The surface this nanobody covers is mostly helical, with some adjoining loop, and belongs to a bacteriophage protein from Enterobacteriaceae.

Target sequence: MRETTSQQDNYEGICLEPDSFAVNVYHLLHATQVLHMSSNHETKTLGSEILSFACEYTKAAAEKELAQ

Starting nanobody: EVQLVESGGGLVQPGGSLRLSCAASGVTGYTVLMGWFRQAPGKGREFVATHHSIGNRGRTNYADSVKGRFTISRDNAGNSVYLQMNSLRAEDTAVYYCLFIILYSGRSSGSGEYWGQGTQVTVSS

Predicted starting complex, target first:
Amino acid sequence: MRETTSQQDNYEGICLEPDSFAVNVYHLLHATQVLHMSSNHETKTLGSEILSFACEYTKAAAEKELAQ
Amino acid sequence: EVQLVESGGGLVQPGGSLRLSCAASGVTGYTVLMGWFRQAPGKGREFVATHHSIGNRGRTNYADSVKGRFTISRDNAGNSVYLQMNSLRAEDTAVYYCLFIILYSGRSSGSGEYWGQGTQVTVSS
Repeated sequence: MRETTSQQDNYEGICLEPDSFAVNVYHLLHATQVLHMSSNHETKTLGSEILSFACEYTKAAAEKELAQ
Repeated sequence: EVQLVESGGGLVQPGGSLRLSCAASGVTGYTVLMGWFRQAPGKGREFVATHHSIGNRGRTNYADSVKGRFTISRDNAGNSVYLQMNSLRAEDTAVYYCLFIILYSGRSSGSGEYWGQGTQVTVSS
């Protein structure tokens, strides 16, 4: 039986394995926090876009777990 | 190891143009964001322009203060990012920093938020 790593273990080339997932979520959330602390509206909006990506990435990881 | 090298800053008259470059080396992970920020004297670092992935598509965003004057772009490999700055004004004077956010992709030798060293842009008559 053959499975491709890119379809089950990755989201847009980003690794979904537990160790990589935790590190990647940390960096995405940290960047969001830093940008949200700014008084500049556009900088805060960038932070919210990164958070949206983190949510989609986390959803991909959750869907992978539920399919198992 | 990921290293960023910025170039292209300098002194220019109002109405002039500059092109900033940021070359990333050692990138083996997935770059989710490439962008430019700037910091004027006595002020915080502020967003200028980004190219990033949300869902299945890239997205380019600009600060309102630079829309129509600045253009972000990248090379085909995605390891360099550029900022074309036209119609420069005195208020564009700042140190410009590039930012890469690189995530682990199962082959990564580095992941995290990477900033360049900064390049000075001075707009003065």

Numbering runs sequentially along each chain rather than by an antibody scheme. The nanobody's CDR3 lies along the target's S20 to A31, while CDR1, CDR2 and the framework cover much of its E42 to F53. All structures and outcomes here are computed from models of the interface, not measured. Each mutant is made from the incumbent, the best design so far, and compared with it.

## Mutant 1: S111R

Is the predicted effect of S111R on affinity positive, negative or null? Negative. The CDR3 serine only grazes the target's V23 and H27, and with arginine the complex cannot be modelled reliably. The long, charged side chain may lack room there.

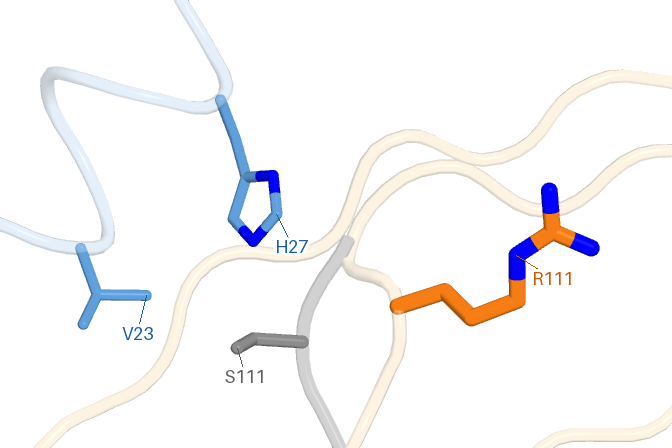
S111R laid onto the incumbent's pose near the target's V23 and H27, with the old side chain gray, the new one orange and target residues blue. Each close-up shows one of several predicted models, with close polar atoms joined by dashes; the description keeps to bonds found in a majority of the models.

## Mutant 2: I54T and L103K

How do I54T and L103K together affect the modelled bound state? They destabilise it greatly. In the incumbent, I54 of CDR2 rests on the target's E49 and F53, and L103 of CDR3 on its I14, N24 and L28. The mutant has no dependable pose. Both swaps put polar groups on partly hydrophobic surfaces, so either could be responsible.

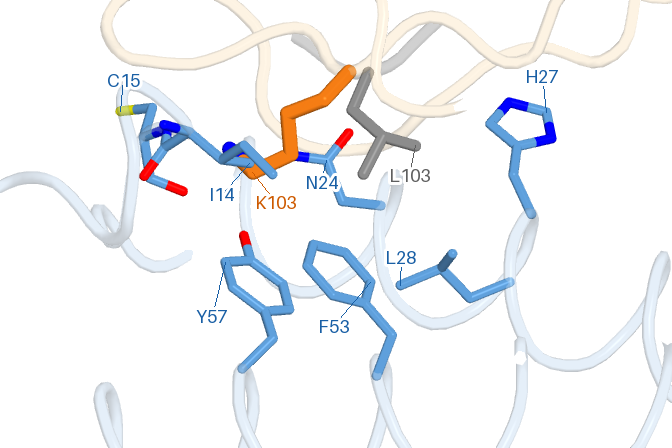
L103K laid onto the incumbent's pose among the target's I14, N24, L28 and F53.

## Mutant 3: G55H

Does G55H damage the interface? No, predicted binding holds. The CDR2 glycine barely reaches the target's E12, F53 and E56, whereas histidine packs against E12 and hydrogen-bonds to both glutamates. These bonds may only replace ones made with water, and the incumbent stays.

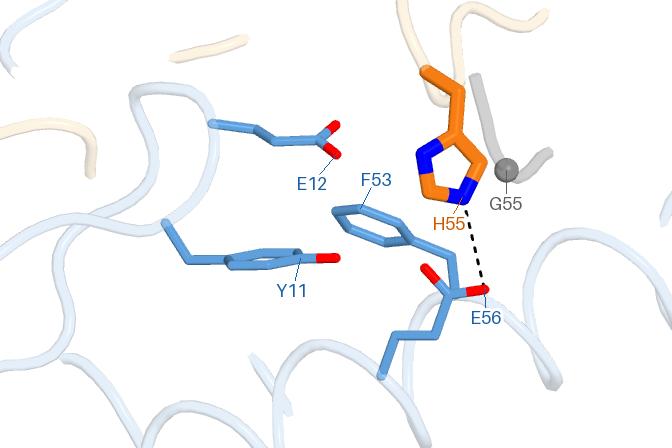
G55H near the target's E12, F53 and E56, with the old binder laid onto the new pose.

## Mutant 4: V32Y

Is predicted binding enhanced by V32Y? Yes. Valine in CDR1 touches only the target's F53, while tyrosine also reaches L28 and I50, probably filling a hydrophobic space between them. Elsewhere, the binder's H52 loses its hydrogen bond to the target's E49, and the binder's E46 gains one to N40. V32Y is carried forward.

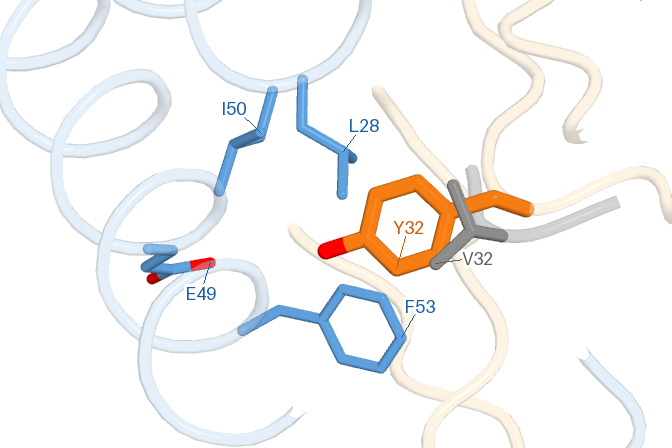
V32Y beside the target's L28, I50 and F53.

## Mutant 5: S111N

Is S111N expected to bind worse than the incumbent? Yes, far worse. Serine lightly brushes the target's V23, N24 and H27, and asparagine leaves the binder's placement uncertain. Since arginine also fares poorly, this CDR3 position may need a small residue.

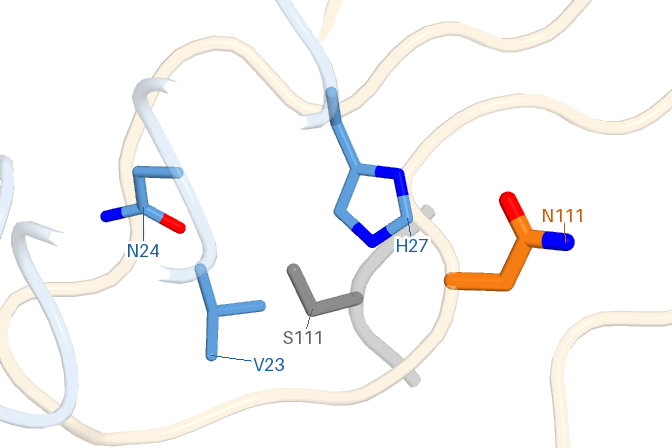
S111N laid onto the incumbent's pose near the target's V23, N24 and H27.

## Mutant 6: Y30F

Does Y30F raise or lower predicted affinity? Neither. Both rings at this CDR1 position lie against the target's I14, suggesting that the hydroxyl contributes little. The binder's Y104 picks up the target's V23 without a clear benefit, and Y30 stays.

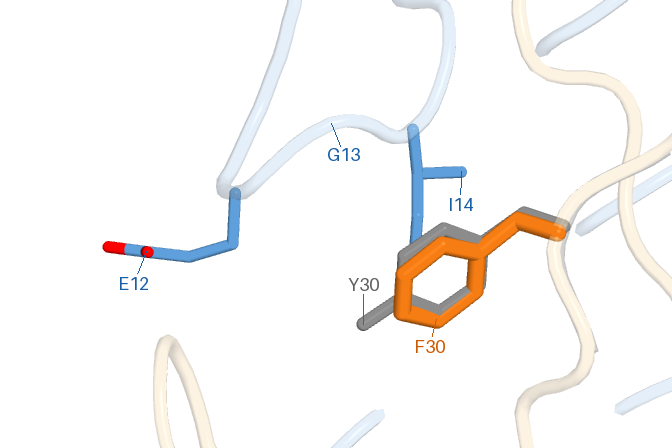
Y30F beside the target's G13 and I14.

## Mutant 7: E113L

What does E113L do to the modelled bound state? It stabilises it. The CDR3 glutamate hydrogen-bonds to the target's H30 and packs against H30 and A31. Leucine gives up H30 and sits on A31 and V34, a nonpolar patch that probably suits it better than a charge. Smaller contacts shift too, with the binder's I54 gaining the target's E12 and I14. E113L joins V32Y in the incumbent.

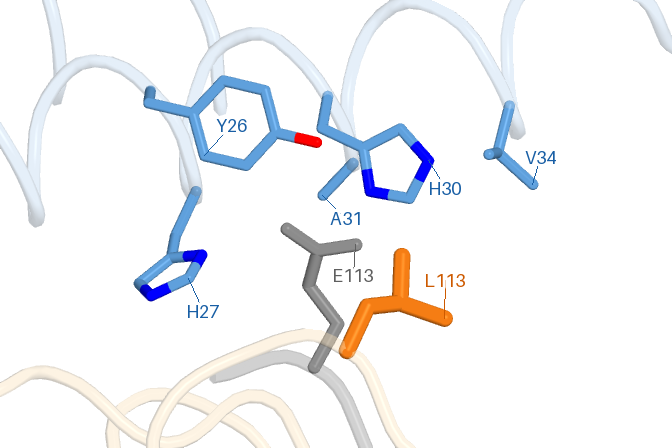
E113L beside the target's H30, A31 and V34.

## Mutant 8: I102E and G112T

Do I102E and G112T harm the interface? Yes, predicted binding suffers badly. Both CDR3 residues originally just skim the target's H27. Threonine now packs on it and forms a hydrogen bond, while glutamate finds no lasting partner. The contacts do not explain so large a loss. Adding a charge or removing a flexible glycine could disturb the loop, but neither swap is tested alone.

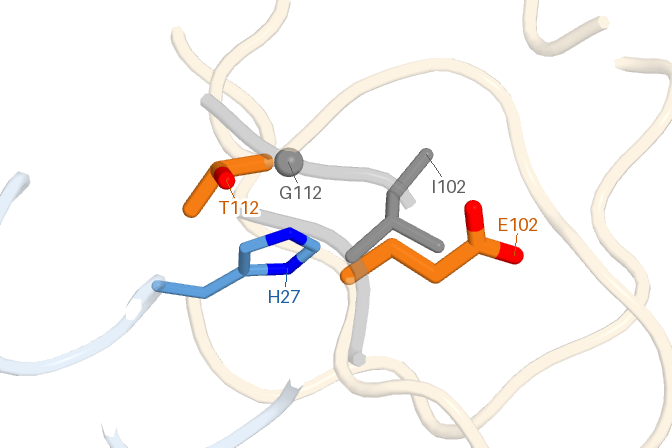
G112T and I102E near the target's H27.

## Mutant 9: Y32E and Y104H

Do Y32E and Y104H enhance predicted binding? No, they greatly diminish it. Glutamate in CDR1 keeps the target's F53 but loses L28 and I50. In CDR3, histidine trades tyrosine's packing on the target's S20 for a hydrogen bond, keeping the V23 contact and the backbone bond to N24. A charge in the hydrophobic space is a plausible cause, though the paired swaps cannot be separated.

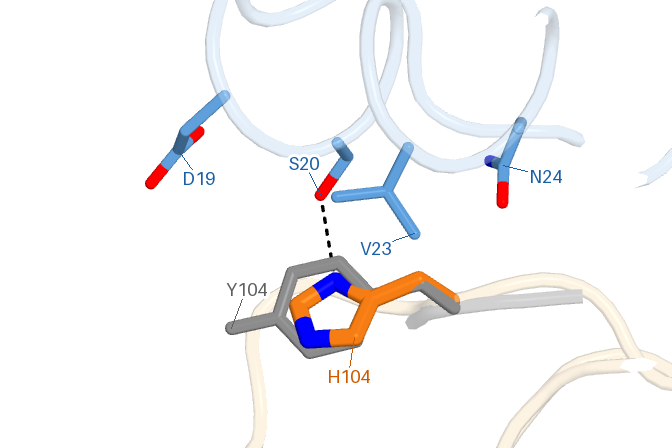
Y104H beside the target's S20, V23 and N24.

## Mutant 10: L113Q

Is L113Q a weaker predicted binder than the incumbent? Yes, much weaker. Glutamine still touches the target's A31 but loses leucine's contact with V34. It is uncharged, yet like the original glutamate it trails leucine, suggesting that the patch rewards hydrophobicity rather than mere neutrality.

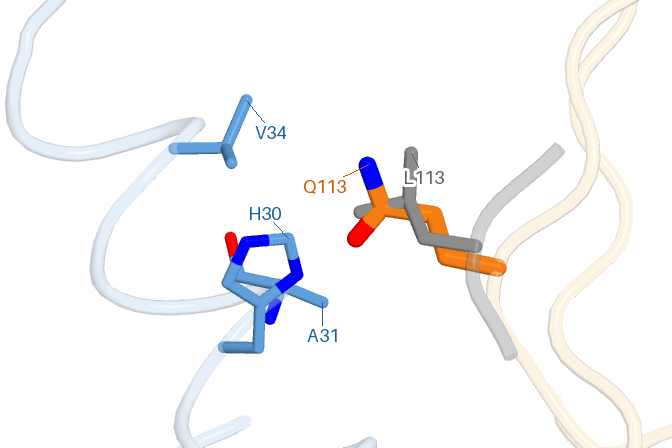
L113Q near the target's H30, A31 and V34.

## Mutant 11: Y104K and R107P

Is the computed effect of Y104K and R107P on affinity positive, negative or null? Positive. Lysine keeps tyrosine's packing on the target's S20 and V23 and the backbone bond to N24, and adds a backbone-to-backbone hydrogen bond with C15. Arginine at 107 has no steady partner, while proline brushes the target's C15, E17 and S20 and may stiffen CDR3. The binder's R57 also gains a salt bridge to the target's E12. Neither swap can take sole credit, and both are carried forward.

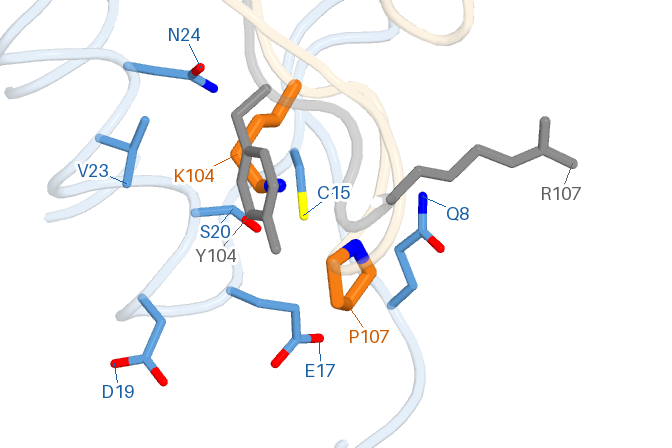
Y104K and R107P near the target's C15, E17, S20, V23 and N24.

## Mutant 12: K104S

How does the modelled bound state respond to K104S? It is destabilised. Serine packs on and hydrogen-bonds to the target's S20 and keeps the backbone bond to N24, but loses V23 and the backbone pairing with C15. Lysine's long carbon chain probably provides reach that serine lacks.

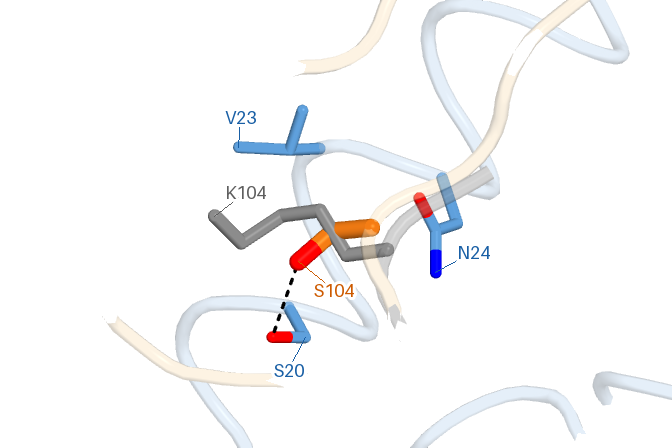
K104S beside the target's S20, V23 and N24.

## Mutant 13: T50E

Does T50E damage the interface? No, binding is expected to hold. Threonine and glutamate both rest on the target's L46 from CDR2. The new charge lies near the target's E49 without an evident penalty, perhaps because the binder's R59 offsets it. With nothing gained, T50 stays.

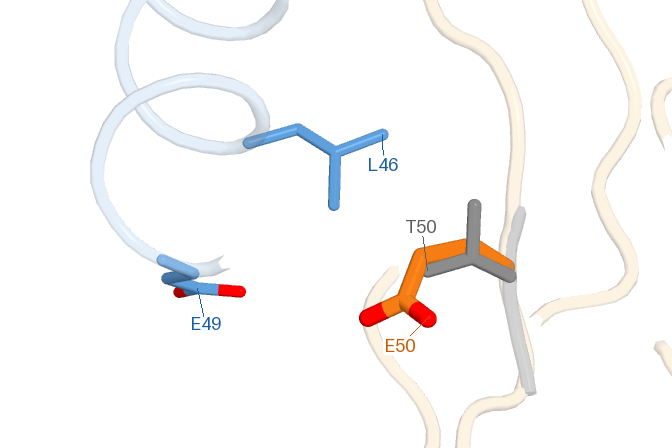
T50E near the target's L46 and E49.

## Mutant 14: I102A and S105V

Is predicted binding improved by I102A and S105V? No, it is diminished. Alanine loses isoleucine's faint contact with the target's H27. Valine loses the backbone hydrogen bond that S105 makes with the target's Q8, and only grazes G13 and C15. Either that lost bond or weaker support within CDR3 could account for the result.

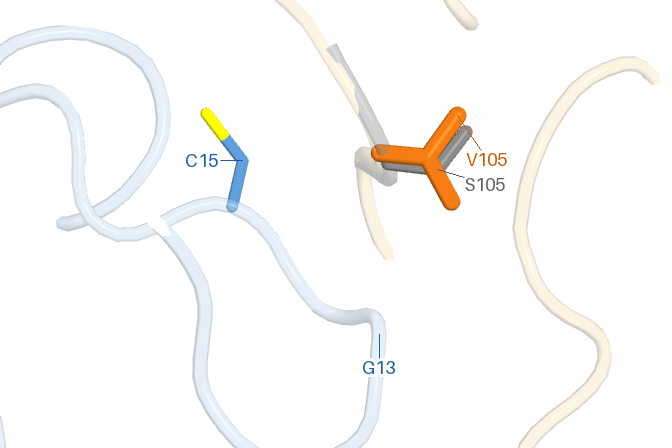
S105V near the target's G13 and C15.

## Mutant 15: H52W and L103N

Is the mutant with H52W and L103N predicted to bind worse than the incumbent? Yes, far worse. H52 in CDR2 lightly touches the target's L46, E49 and I50, and L103 nestles against its I14, N24 and L28. After the swaps, no trustworthy pose emerges. Tryptophan may be too bulky or asparagine too polar. This echoes the mutant containing L103K, though neither isolates position 103.

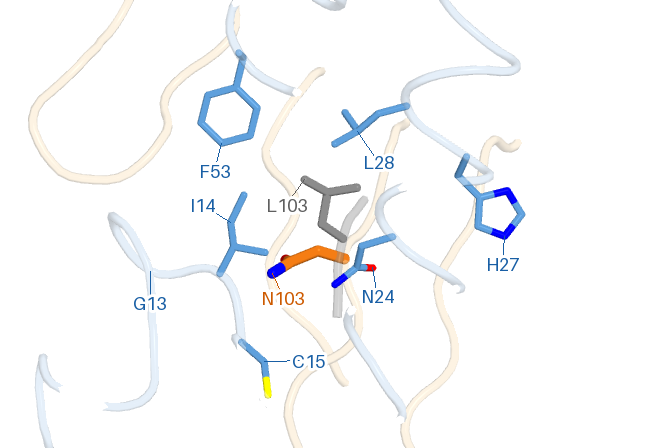
L103N laid onto the incumbent's pose among the target's I14, N24 and L28.

## Mutant 16: G55H

Which way does G55H move the predicted affinity of the present incumbent? Neither way. Glycine scarcely meets the target's E12, while histidine packs against it and hydrogen-bonds to E12 and E56. Meanwhile the binder's Y30, L33 and T50 lose packing on the target's G13, I50 and L46, respectively, which may cancel any gain. Glycine stays.

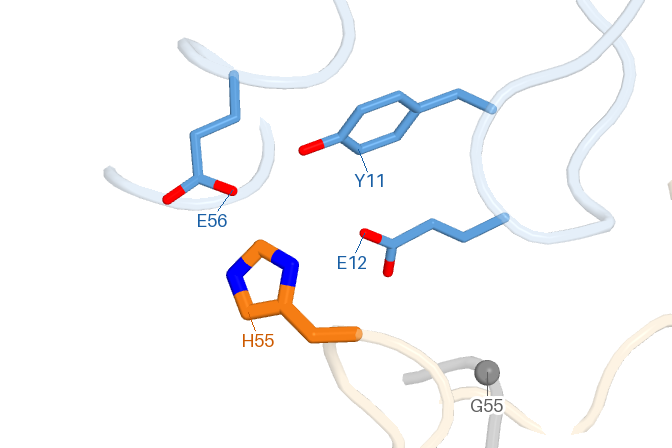
G55H near the target's E12 and E56, with the old binder laid onto the new pose.

## Mutant 17: S111R

How does S111R affect this incumbent's modelled bound state? It destabilises it greatly. Serine now hydrogen-bonds to the target's H27, and arginine replaces that bond with packing on V23 and H27. Since larger residues also lose in designs without the bond, a need for a small side chain is the more consistent inference.

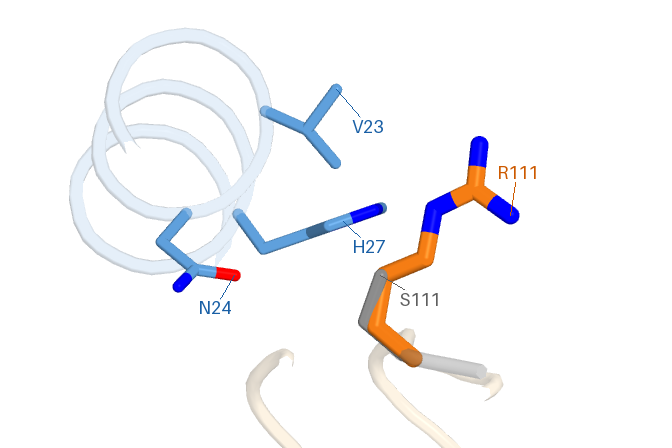
S111R beside the target's V23, N24 and H27.

## Mutant 18: Y32I

Does Y32I hurt the interface? Yes, predicted binding suffers. Tyrosine spans the target's L28, I50 and F53, whereas isoleucine only brushes I14 and L28. The binder's H52 regains its hydrogen bond to the target's E49, but this does not compensate. As with valine, hydrophobicity seems insufficient without the ring's reach.

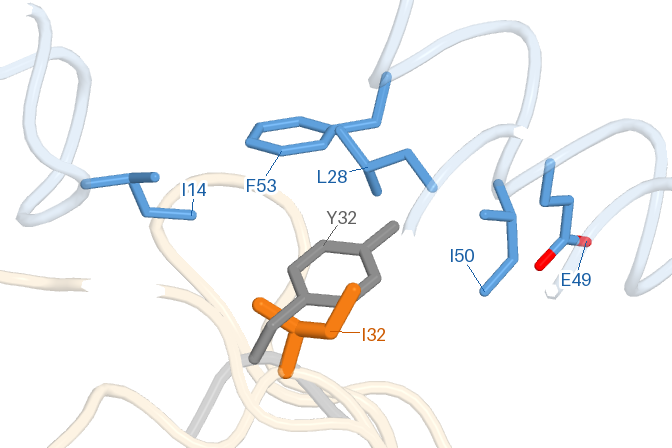
Y32I among the target's I14, L28, I50 and F53.

## What the target wants

The best design carries V32Y, Y104K, R107P and E113L. It has a confidently modelled interface and is predicted to bind far better than the starting nanobody.

Final sequence: EVQLVESGGGLVQPGGSLRLSCAASGVTGYTYLMGWFRQAPGKGREFVATHHSIGNRGRTNYADSVKGRFTISRDNAGNSVYLQMNSLRAEDTAVYYCLFIILKSGPSSGSGLYWGQGTQVTVSS

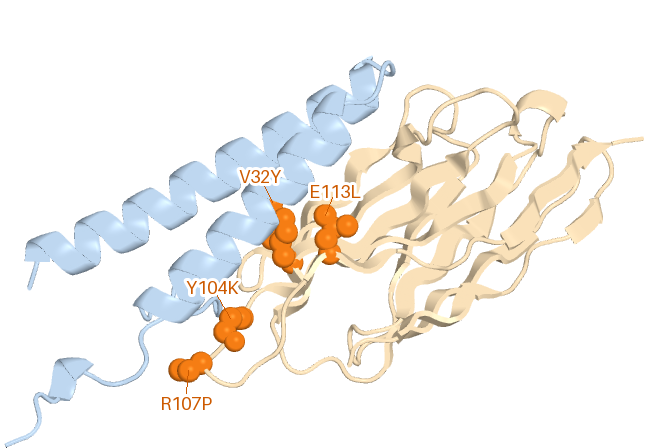
The final complex, with the target pale blue, the binder pale orange and side chains that differ from the start as orange spheres.

The predictions favor a large aromatic at binder position 32, spanning the target's L28, I50 and F53, and leucine at 113, over its A31. They favor a small serine at 111 beside the target's H27, and lysine at 104 along its S20 and V23, in the company of proline at 107. Leucine at binder position 103, against the target's I14 and L28, also looks worth keeping, although that evidence comes only from paired swaps.

In the final model, the binder's framework F37 and F47 cover the target's L35, T43 and L46, and its R57 and R59 form salt bridges with E12 and E49, but no swap tests these directly. The binder tolerates Y30F, T50E and G55H without predicted gain.

The predictions argue against enlarging binder position 111, shortening 32 or 104, and putting polar side chains at 113 or, less certainly, 103. Extra hydrogen bonds do not reliably help here, and the clearest gains from single swaps come with covering the target's hydrophobic patches.